The target is a SleB domain-containing cell wall hydrolase from Alphaproteobacteria. Its binding site consists mostly of loops and includes Trp68, Pro80, Trp140 and the acidic pair Asp87 and Asp89.

Target sequence: MRGRVLKPEPGPAAPPRGPSADTPGQAIDTLARTLWGEARGESVRAMEAVAAVVMNRVGRARDHGGWWWGNDVVAVCRLPGQFPCWDPDAPGRLGLLSVTAADPVFAAARRIARRAVAGLLDDPTGGATHLHRAGENPQWAQGRSVCAEIGGIQFYNDVE

Starting binder: MSKQDKKFLKLYKKYASDPFFRVILVMVAKHMVKMKKKYSPEEYERKLKNIILQIEYIIQRKQ

Here is the predicted structure of the unmutated complex.
């Protein structure tokens, strides 16, 4: 263990400290794609709930000088494994990257994302930072109370 | 080294060679340093246990 040297990873700078360090346009676009990718077969309210989870995670990082979920909207949405639509092997990855506002569901997702990033979205989840689909039973959820259930998604505000 | 520290290290050794999992594992490792400074040993163990359950869920879903 002593003397082991890890090479620095080439790549982007560490995520910025503080909320919304990404540009508003990048935040809105990334969030809209996340809503479309995760909830496009669901109601508008389900998309609003997912957006609220993202913004609650950003708020956690802001309030604590950083958090392991990511420190801004883009980082939160893109953290590997958190929103599976972004995974390199996700079945809908090409659609996620190519969809435009000509798609009426994506247009709705963009409107929701704009409100969320502007701080104008009411949180329907009661402060949730975690979610899973009904029928899943993740070990991290066991023994906890669901704080909201919207569109077949169960939300939790007491994880971590 | 605590029980949960040992468990995290085992996950790190097993999965950090995969670039996908390494991102999460590195983010959590940095967070553990902050947690050790902020929380009592008892709170640290409980919070790290919960974080490990979240990591294990991600790993399970990707398998």
């Amino acid at each position: 263990m002593r003397g082991r040297v890890l090479k620095p990873e080439p790549g982007p700078a560490a995520p910025p400290r503080g909320p919304s360090a990404d540009t508003p346009g990048q935040a809105i676009d990334t969030l809209a794609r996340t809503l479309w990718g995760e909830a496009r077969g669901e109601s508008v309210r389900a998309m609003e709930a997912v957006a609220a989870v993202v913004m609650n995670r950003v708020g956690r990082a802001r309030d604590h000088g950083g958090w392991w979920w990511g420190n801004d909207v883009v980082a939160v949405c893109r953290l590997p494994g958190q929103f599976p639509c972004w995974d390199p092997d996700a079945p809908g990855r090409l659609g996620l990257l190519s969809v435009t506002a000509a798609d009426p569901v994506f247009a709705a997702a963009r409107r929701i994302a704009r409100r969320a990033v502007a701080g104008l979205l009411d949180d329907p989840t009661g402060g949730a930072t975690h979610l899973h689909r009904a029928g899943e039973n993740p070990q991290w959820a066991q023994g906890r109370s669901v704080c909201a259930e919207i569109g077949g998604i169960q939300f939790y505000n007491d994880v971590e | 080294m605590s029980k949960q520290d040992k468990k995290f290290l085992k996950l790190y050794k097993k999965y950090a060679s995969d670039p996908f999992f390494r991102v999460i594992l590195v983010m959590v490792a940095k967070h553990m340093v902050k947690m050790k400074k902020k929380y009592s040993p008892e709170e640290y163990e409980r919070k790290l246990k919960n974080i490990i359950l979240q990591i294990e869920y991600i790993i399970q879903r990707k398998q």

This 63-residue minibinder meets the site through a loop and its second and third helices. All swaps are in the binder, and the starting design serves as the current lead. Every structure and binding verdict here comes from computation, not experiment.

## Round 1

Q: What comes of swapping glutamine 54 to leucine, tyrosine 57 to phenylalanine and arginine 61 to lysine?

A: The combination is predicted to be severely damaging, and no reliable binding pose emerges. In the lead, Gln54 and Tyr57 on helix 3 hydrogen-bond to target His130 and Glu136, respectively. Their replacements cannot, which may matter, though no swap is tested alone.

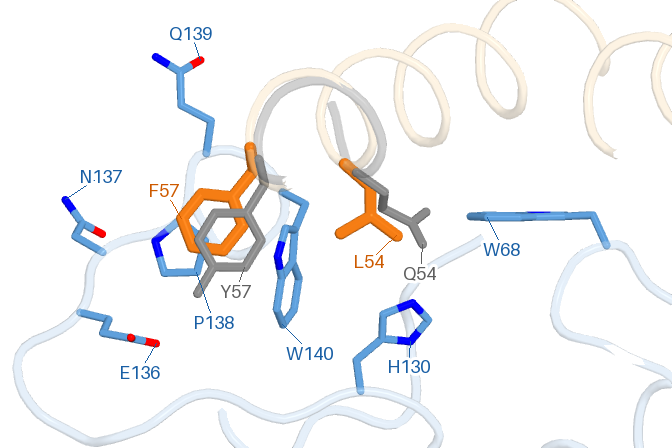
Glutamine 54 to leucine and tyrosine 57 to phenylalanine near target His130, Glu136 and Trp140, with old side chains gray, new ones orange and target residues blue. In every panel, a dashed line is a polar contact in that particular model; some don't hold up in repeat predictions, and the text doesn't count them.

## Round 2

Q: What about lysine 47 to glutamate, tyrosine 57 to arginine and lysine 62 to phenylalanine?

A: Computed binding drops sharply, again without a dependable pose. The binder gives up the ring lying against target Pro138 and Trp140, plus the lysine pairing with target Asp87 and Asp89. The blame cannot be apportioned.

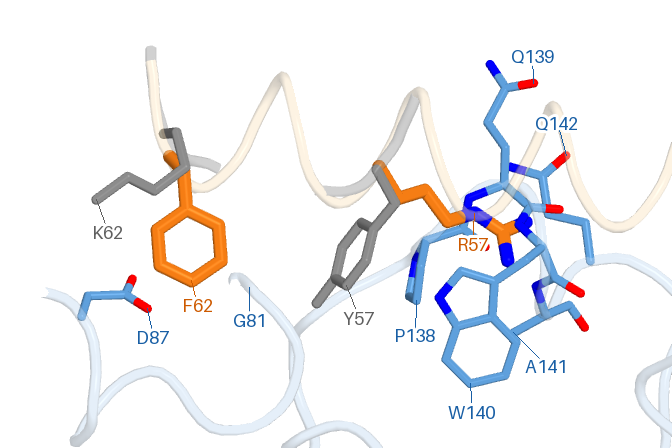
Tyrosine 57 to arginine and lysine 62 to phenylalanine, with target Asp87, Pro138 and Trp140.

## Round 3

Q: How do valine 23 to glutamate, lysine 49 to glutamine and tyrosine 57 to tryptophan fare?

A: This design is far superior by the score and becomes the current lead, carrying all three swaps forward. Trp57 forgoes tyrosine's hydrogen bond but lies against target Glu136, Pro138 and Trp140, a patch that plausibly suits a broader ring. On helix 2, Glu23 reaches target Leu79 as well as Pro80, while position 49 stays uninvolved. Binder Asn50 gains a hydrogen bond to the target's Val159 backbone, and Gln54 gains one to target Glu160. No single swap can claim the credit.

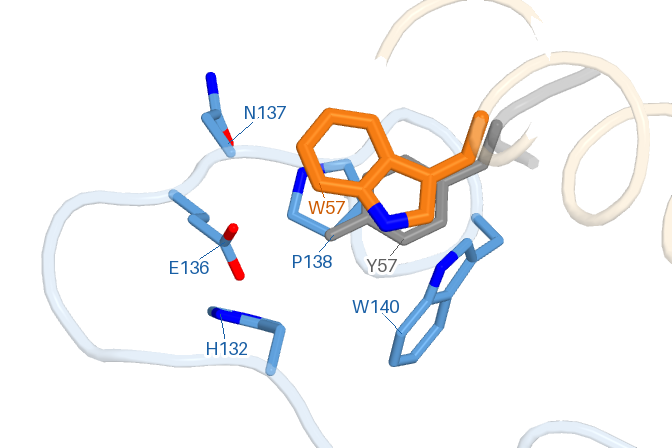
Tyrosine 57 to tryptophan beside target Glu136, Pro138 and Trp140.

## Round 4

Q: What follows from lysine 30 to glutamate, lysine 34 to valine and asparagine 50 to alanine?

A: The set is computed to be strongly unfavorable, and the binder shifts. Val34 cannot keep lysine's hydrogen bond to the target's Gly66 backbone, nor Ala50 asparagine's bonds to target Arg144 and Val159. Position 30 makes no lasting contact either way, so the lost polar anchors are the likelier cause.

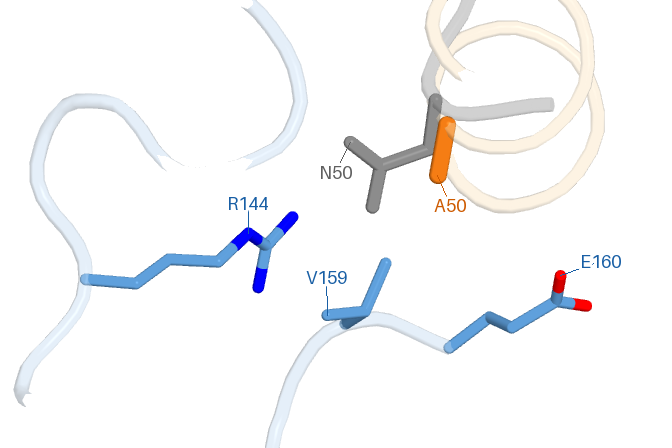
Asparagine 50 to alanine near target Arg144, Val159 and Glu160.

## Round 5

Q: Does isoleucine 51 to leucine matter?

A: Computed binding goes down. Both isomers rest on target Trp68, but binder Gln54 now loses its packing against that ring. The different branching may disturb their shared fit.

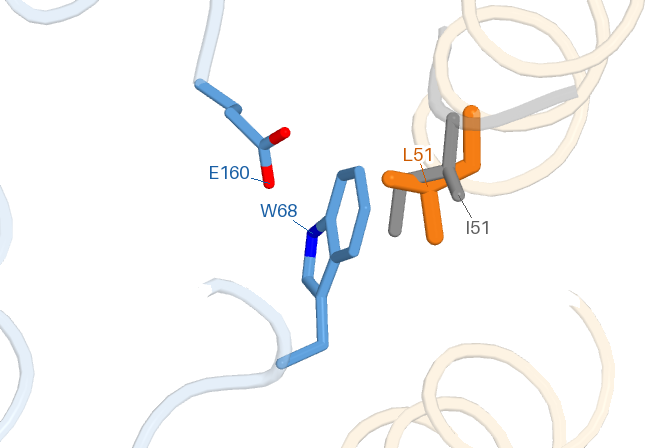
Isoleucine 51 to leucine beside target Trp68 and Glu160.

## Round 6

Q: And isoleucine 52 to valine?

A: The swap is predicted to be tolerated, with little change, and the lead stands. Neither side chain on helix 3 keeps contact with the target, which probably explains the indifference.

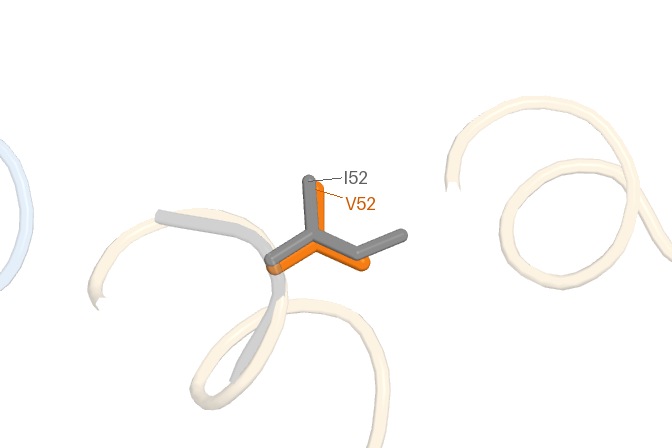
Isoleucine 52 to valine, with no target residue near enough to draw.

## Round 7

Q: What happens with phenylalanine 20 to glutamate, isoleucine 58 to valine and arginine 61 to lysine?

A: The variant is far inferior by the score. In the lead, the binder's loop residue Phe20 nestles against target Pro80, Gly81, Asp87 and Pro88, while Ile58 touches Gly81 and Arg61 touches Pro84. All three positions now land elsewhere, along target Ser20 to Gly25.

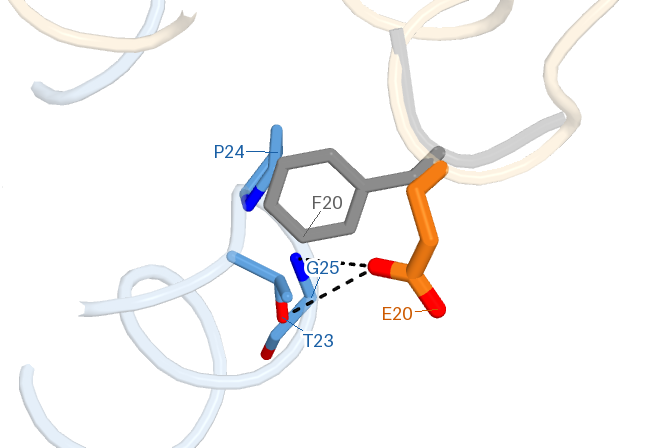
Phenylalanine 20 to glutamate, designs superimposed, with target Thr23, Pro24 and Gly25.

## Round 8

Q: What does lysine 62 to alanine do?

A: Computed binding falls steeply. The salt bridges to target Asp87 and Asp89 vanish, Ala62 merely grazes target Arg4, and binder Glu23 leaves target Leu79. Losing either the charge or the long side chain could be responsible.

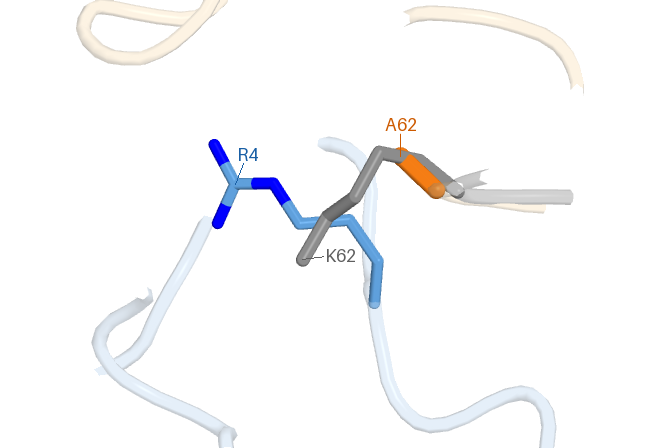
Lysine 62 to alanine, designs superimposed, with target Arg4.

## Round 9

Q: How does phenylalanine 20 to glutamate behave alone?

A: It is predicted to be highly damaging. The binder again docks differently, with Glu20 against target Thr23, so this swap suffices to produce a loss like that of round 7. A carboxylate probably suits neither the target's nonpolar Pro80 and Pro88 nor its acidic Asp87.

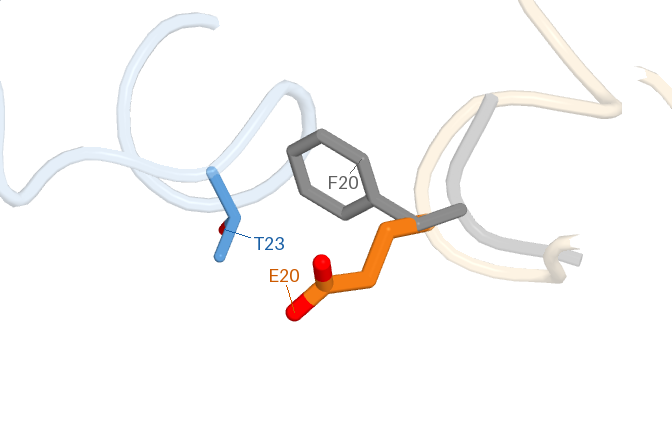
Phenylalanine 20 to glutamate, designs superimposed, with target Thr23.

## Round 10

Q: What is the effect of methionine 27 to leucine?

A: The swap is computed to be unfavorable. Met27 on helix 2 lies against target Trp68, whereas Leu27 only brushes Trp68 and Leu79, and binder Glu23 loses Leu79. The shorter, branched chain seems to fit less well, despite a new contact between binder Gln54 and target Val159.

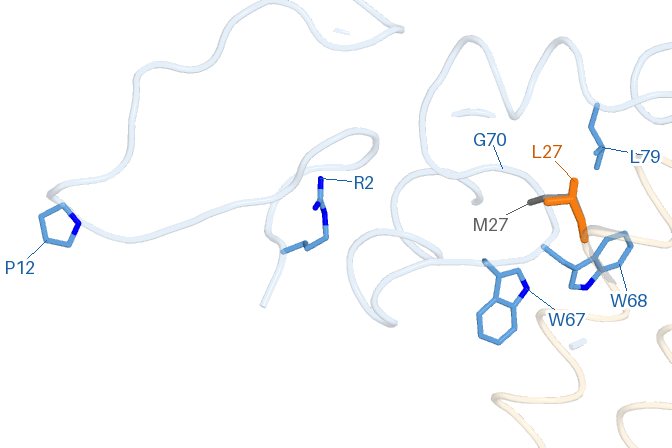
Methionine 27 to leucine near target Trp67, Trp68 and Leu79.

## Round 11

Q: How about glutamate 23 to aspartate, isoleucine 24 to tyrosine and methionine 27 to isoleucine?

A: Computed binding declines. Tyr24 adds target Trp68 to its contacts and Ile27 adds target Leu79, but the shorter Asp23 loses Leu79 and scarcely reaches Pro80. Extra packing does not guarantee a gain, and the individual effects remain unresolved.

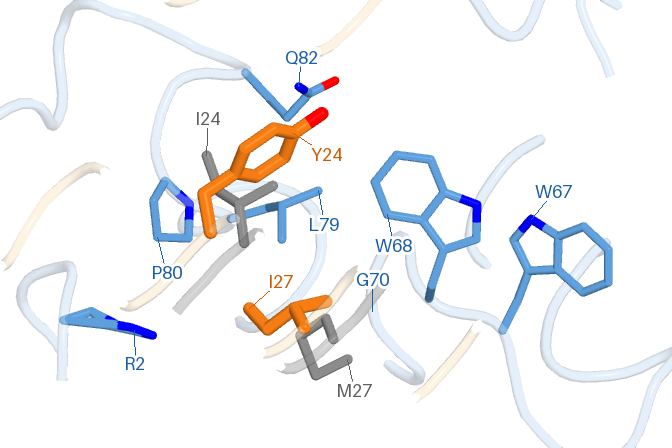
Isoleucine 24 to tyrosine and methionine 27 to isoleucine near target Trp68, Leu79 and Pro80.

## Round 12

Q: What does methionine 27 to asparagine bring?

A: The swap is predicted to be advantageous, and this design becomes the current lead. Asn27 still packs against target Trp68 and also hydrogen-bonds to its backbone. That bond, unavailable to leucine or isoleucine, probably explains the gain.

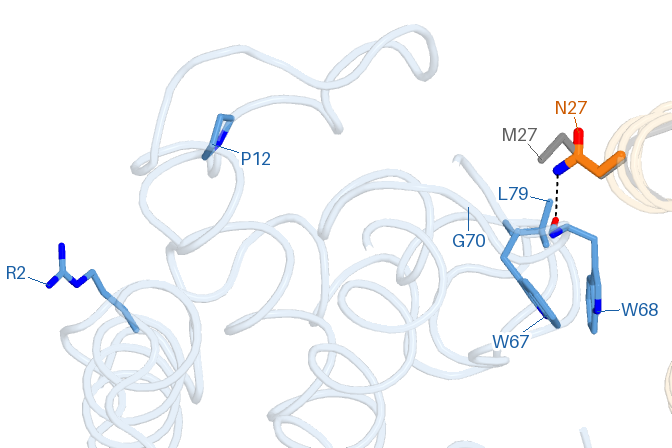
Methionine 27 to asparagine near target Trp67, Trp68 and Leu79.

## Round 13

Q: Where does lysine 62 to tyrosine leave the design?

A: It is about level by the score, so Lys62 stays. Tyr62 gives up the salt bridges to target Asp87 and Asp89 and finds no stable partner. Those bridges thus look dispensable in this lead, and contacts alone do not explain why alanine fared so differently in the previous one.

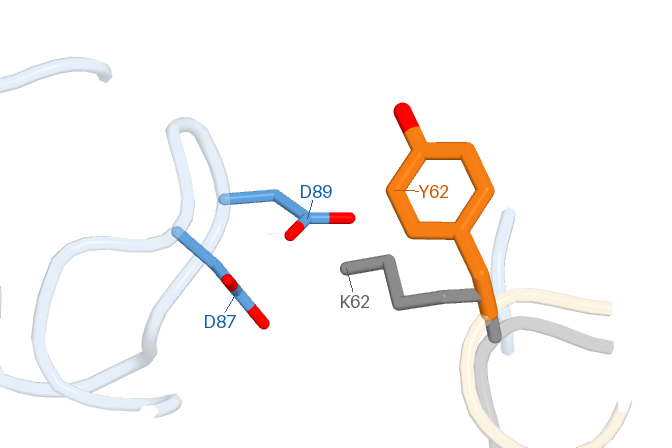
Lysine 62 to tyrosine near target Asp87 and Asp89.

## Round 14

Q: What results from asparagine 27 to glutamate?

A: Computed binding goes down. Glu27 loses the backbone hydrogen bond and only skims target Trp68 and Leu79. Binder Glu23 and Ile24 also leave Leu79, and a new salt bridge from binder Lys47 to target Glu160 does not compensate. Asparagine's short amide, rather than polarity alone, appears to matter.

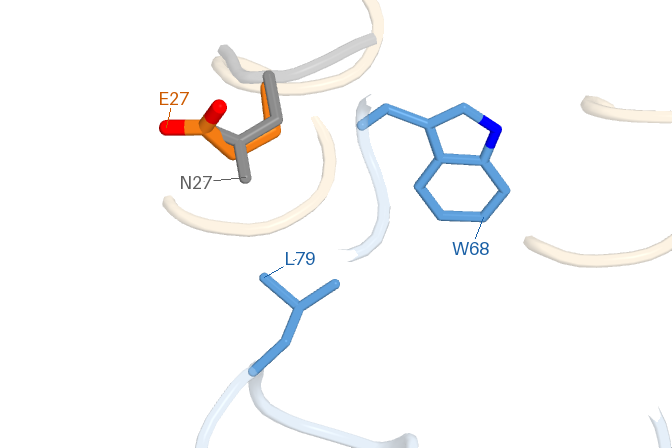
Asparagine 27 to glutamate beside target Trp68 and Leu79.

## Round 15

Q: Does glutamate 23 to methionine change things?

A: The swap is computed to be roughly neutral, and the lead is kept. Met23 forfeits the salt bridge that Glu23 makes with target Arg17 in this lead, but retains target Leu79 and Pro80. Reach may count for more than charge here.

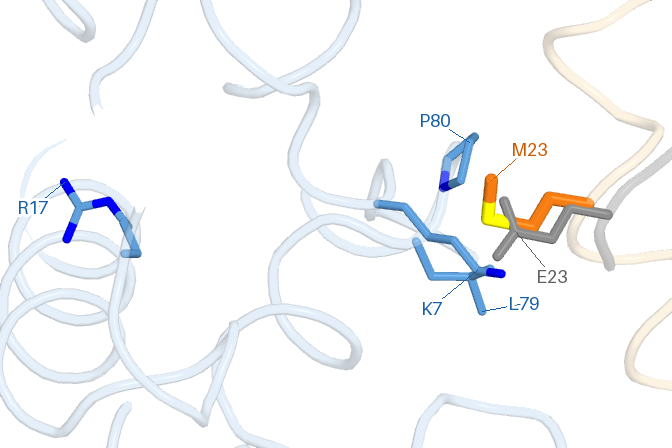
Glutamate 23 to methionine near target Arg17, Leu79 and Pro80.

## Round 16

Q: What about isoleucine 24 to alanine?

A: Computed binding hardly moves, so Ile24 remains. Ala24 loses target Trp68 but still touches Leu79, suggesting that bulk here contributes little.

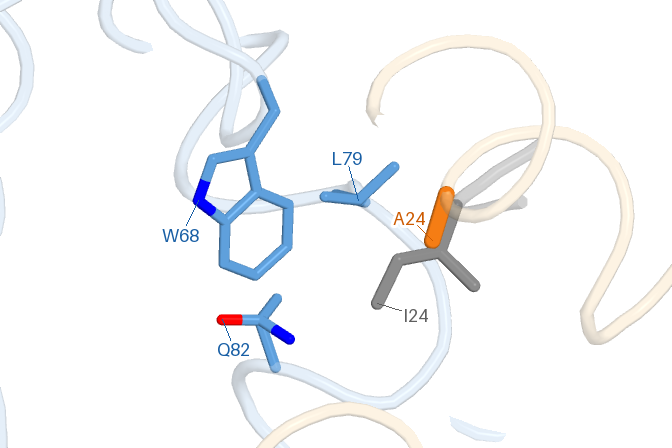
Isoleucine 24 to alanine near target Trp68, Leu79 and Gln82.

## What the target wants

The best design comes from round 12 and is far superior to the start by the score. It carries Glu23, Asn27, Gln49 and Trp57.

Final binder: MSKQDKKFLKLYKKYASDPFFREILVNVAKHMVKMKKKYSPEEYERKLQNIILQIEWIIQRKQ

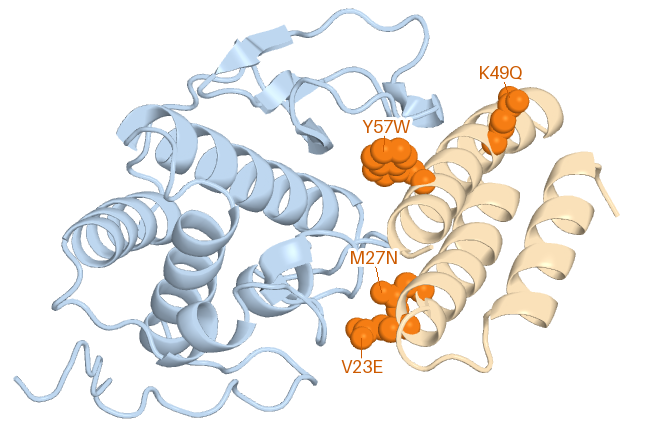
The whole final complex, with the target pale blue, the binder pale orange and side chains that differ from the start as orange spheres.

Single swaps show that the predictions favor phenylalanine at binder position 20 against the target's Pro80 and Pro88, asparagine at 27 bonding to the target's Trp68 backbone, and isoleucine at 51 against Trp68. Combined swaps give less certain support to tryptophan at 57 against target Pro138 and Trp140, and to hydrogen-bonding side chains at 34, 50 and 54.

Position 23 accepts long side chains, charged or not, while 24 and 52 tolerate smaller ones. Position 62 takes lysine or tyrosine. The predictions disfavor glutamate at 20, leucine or glutamate at 27, leucine at 51 and alanine at 62.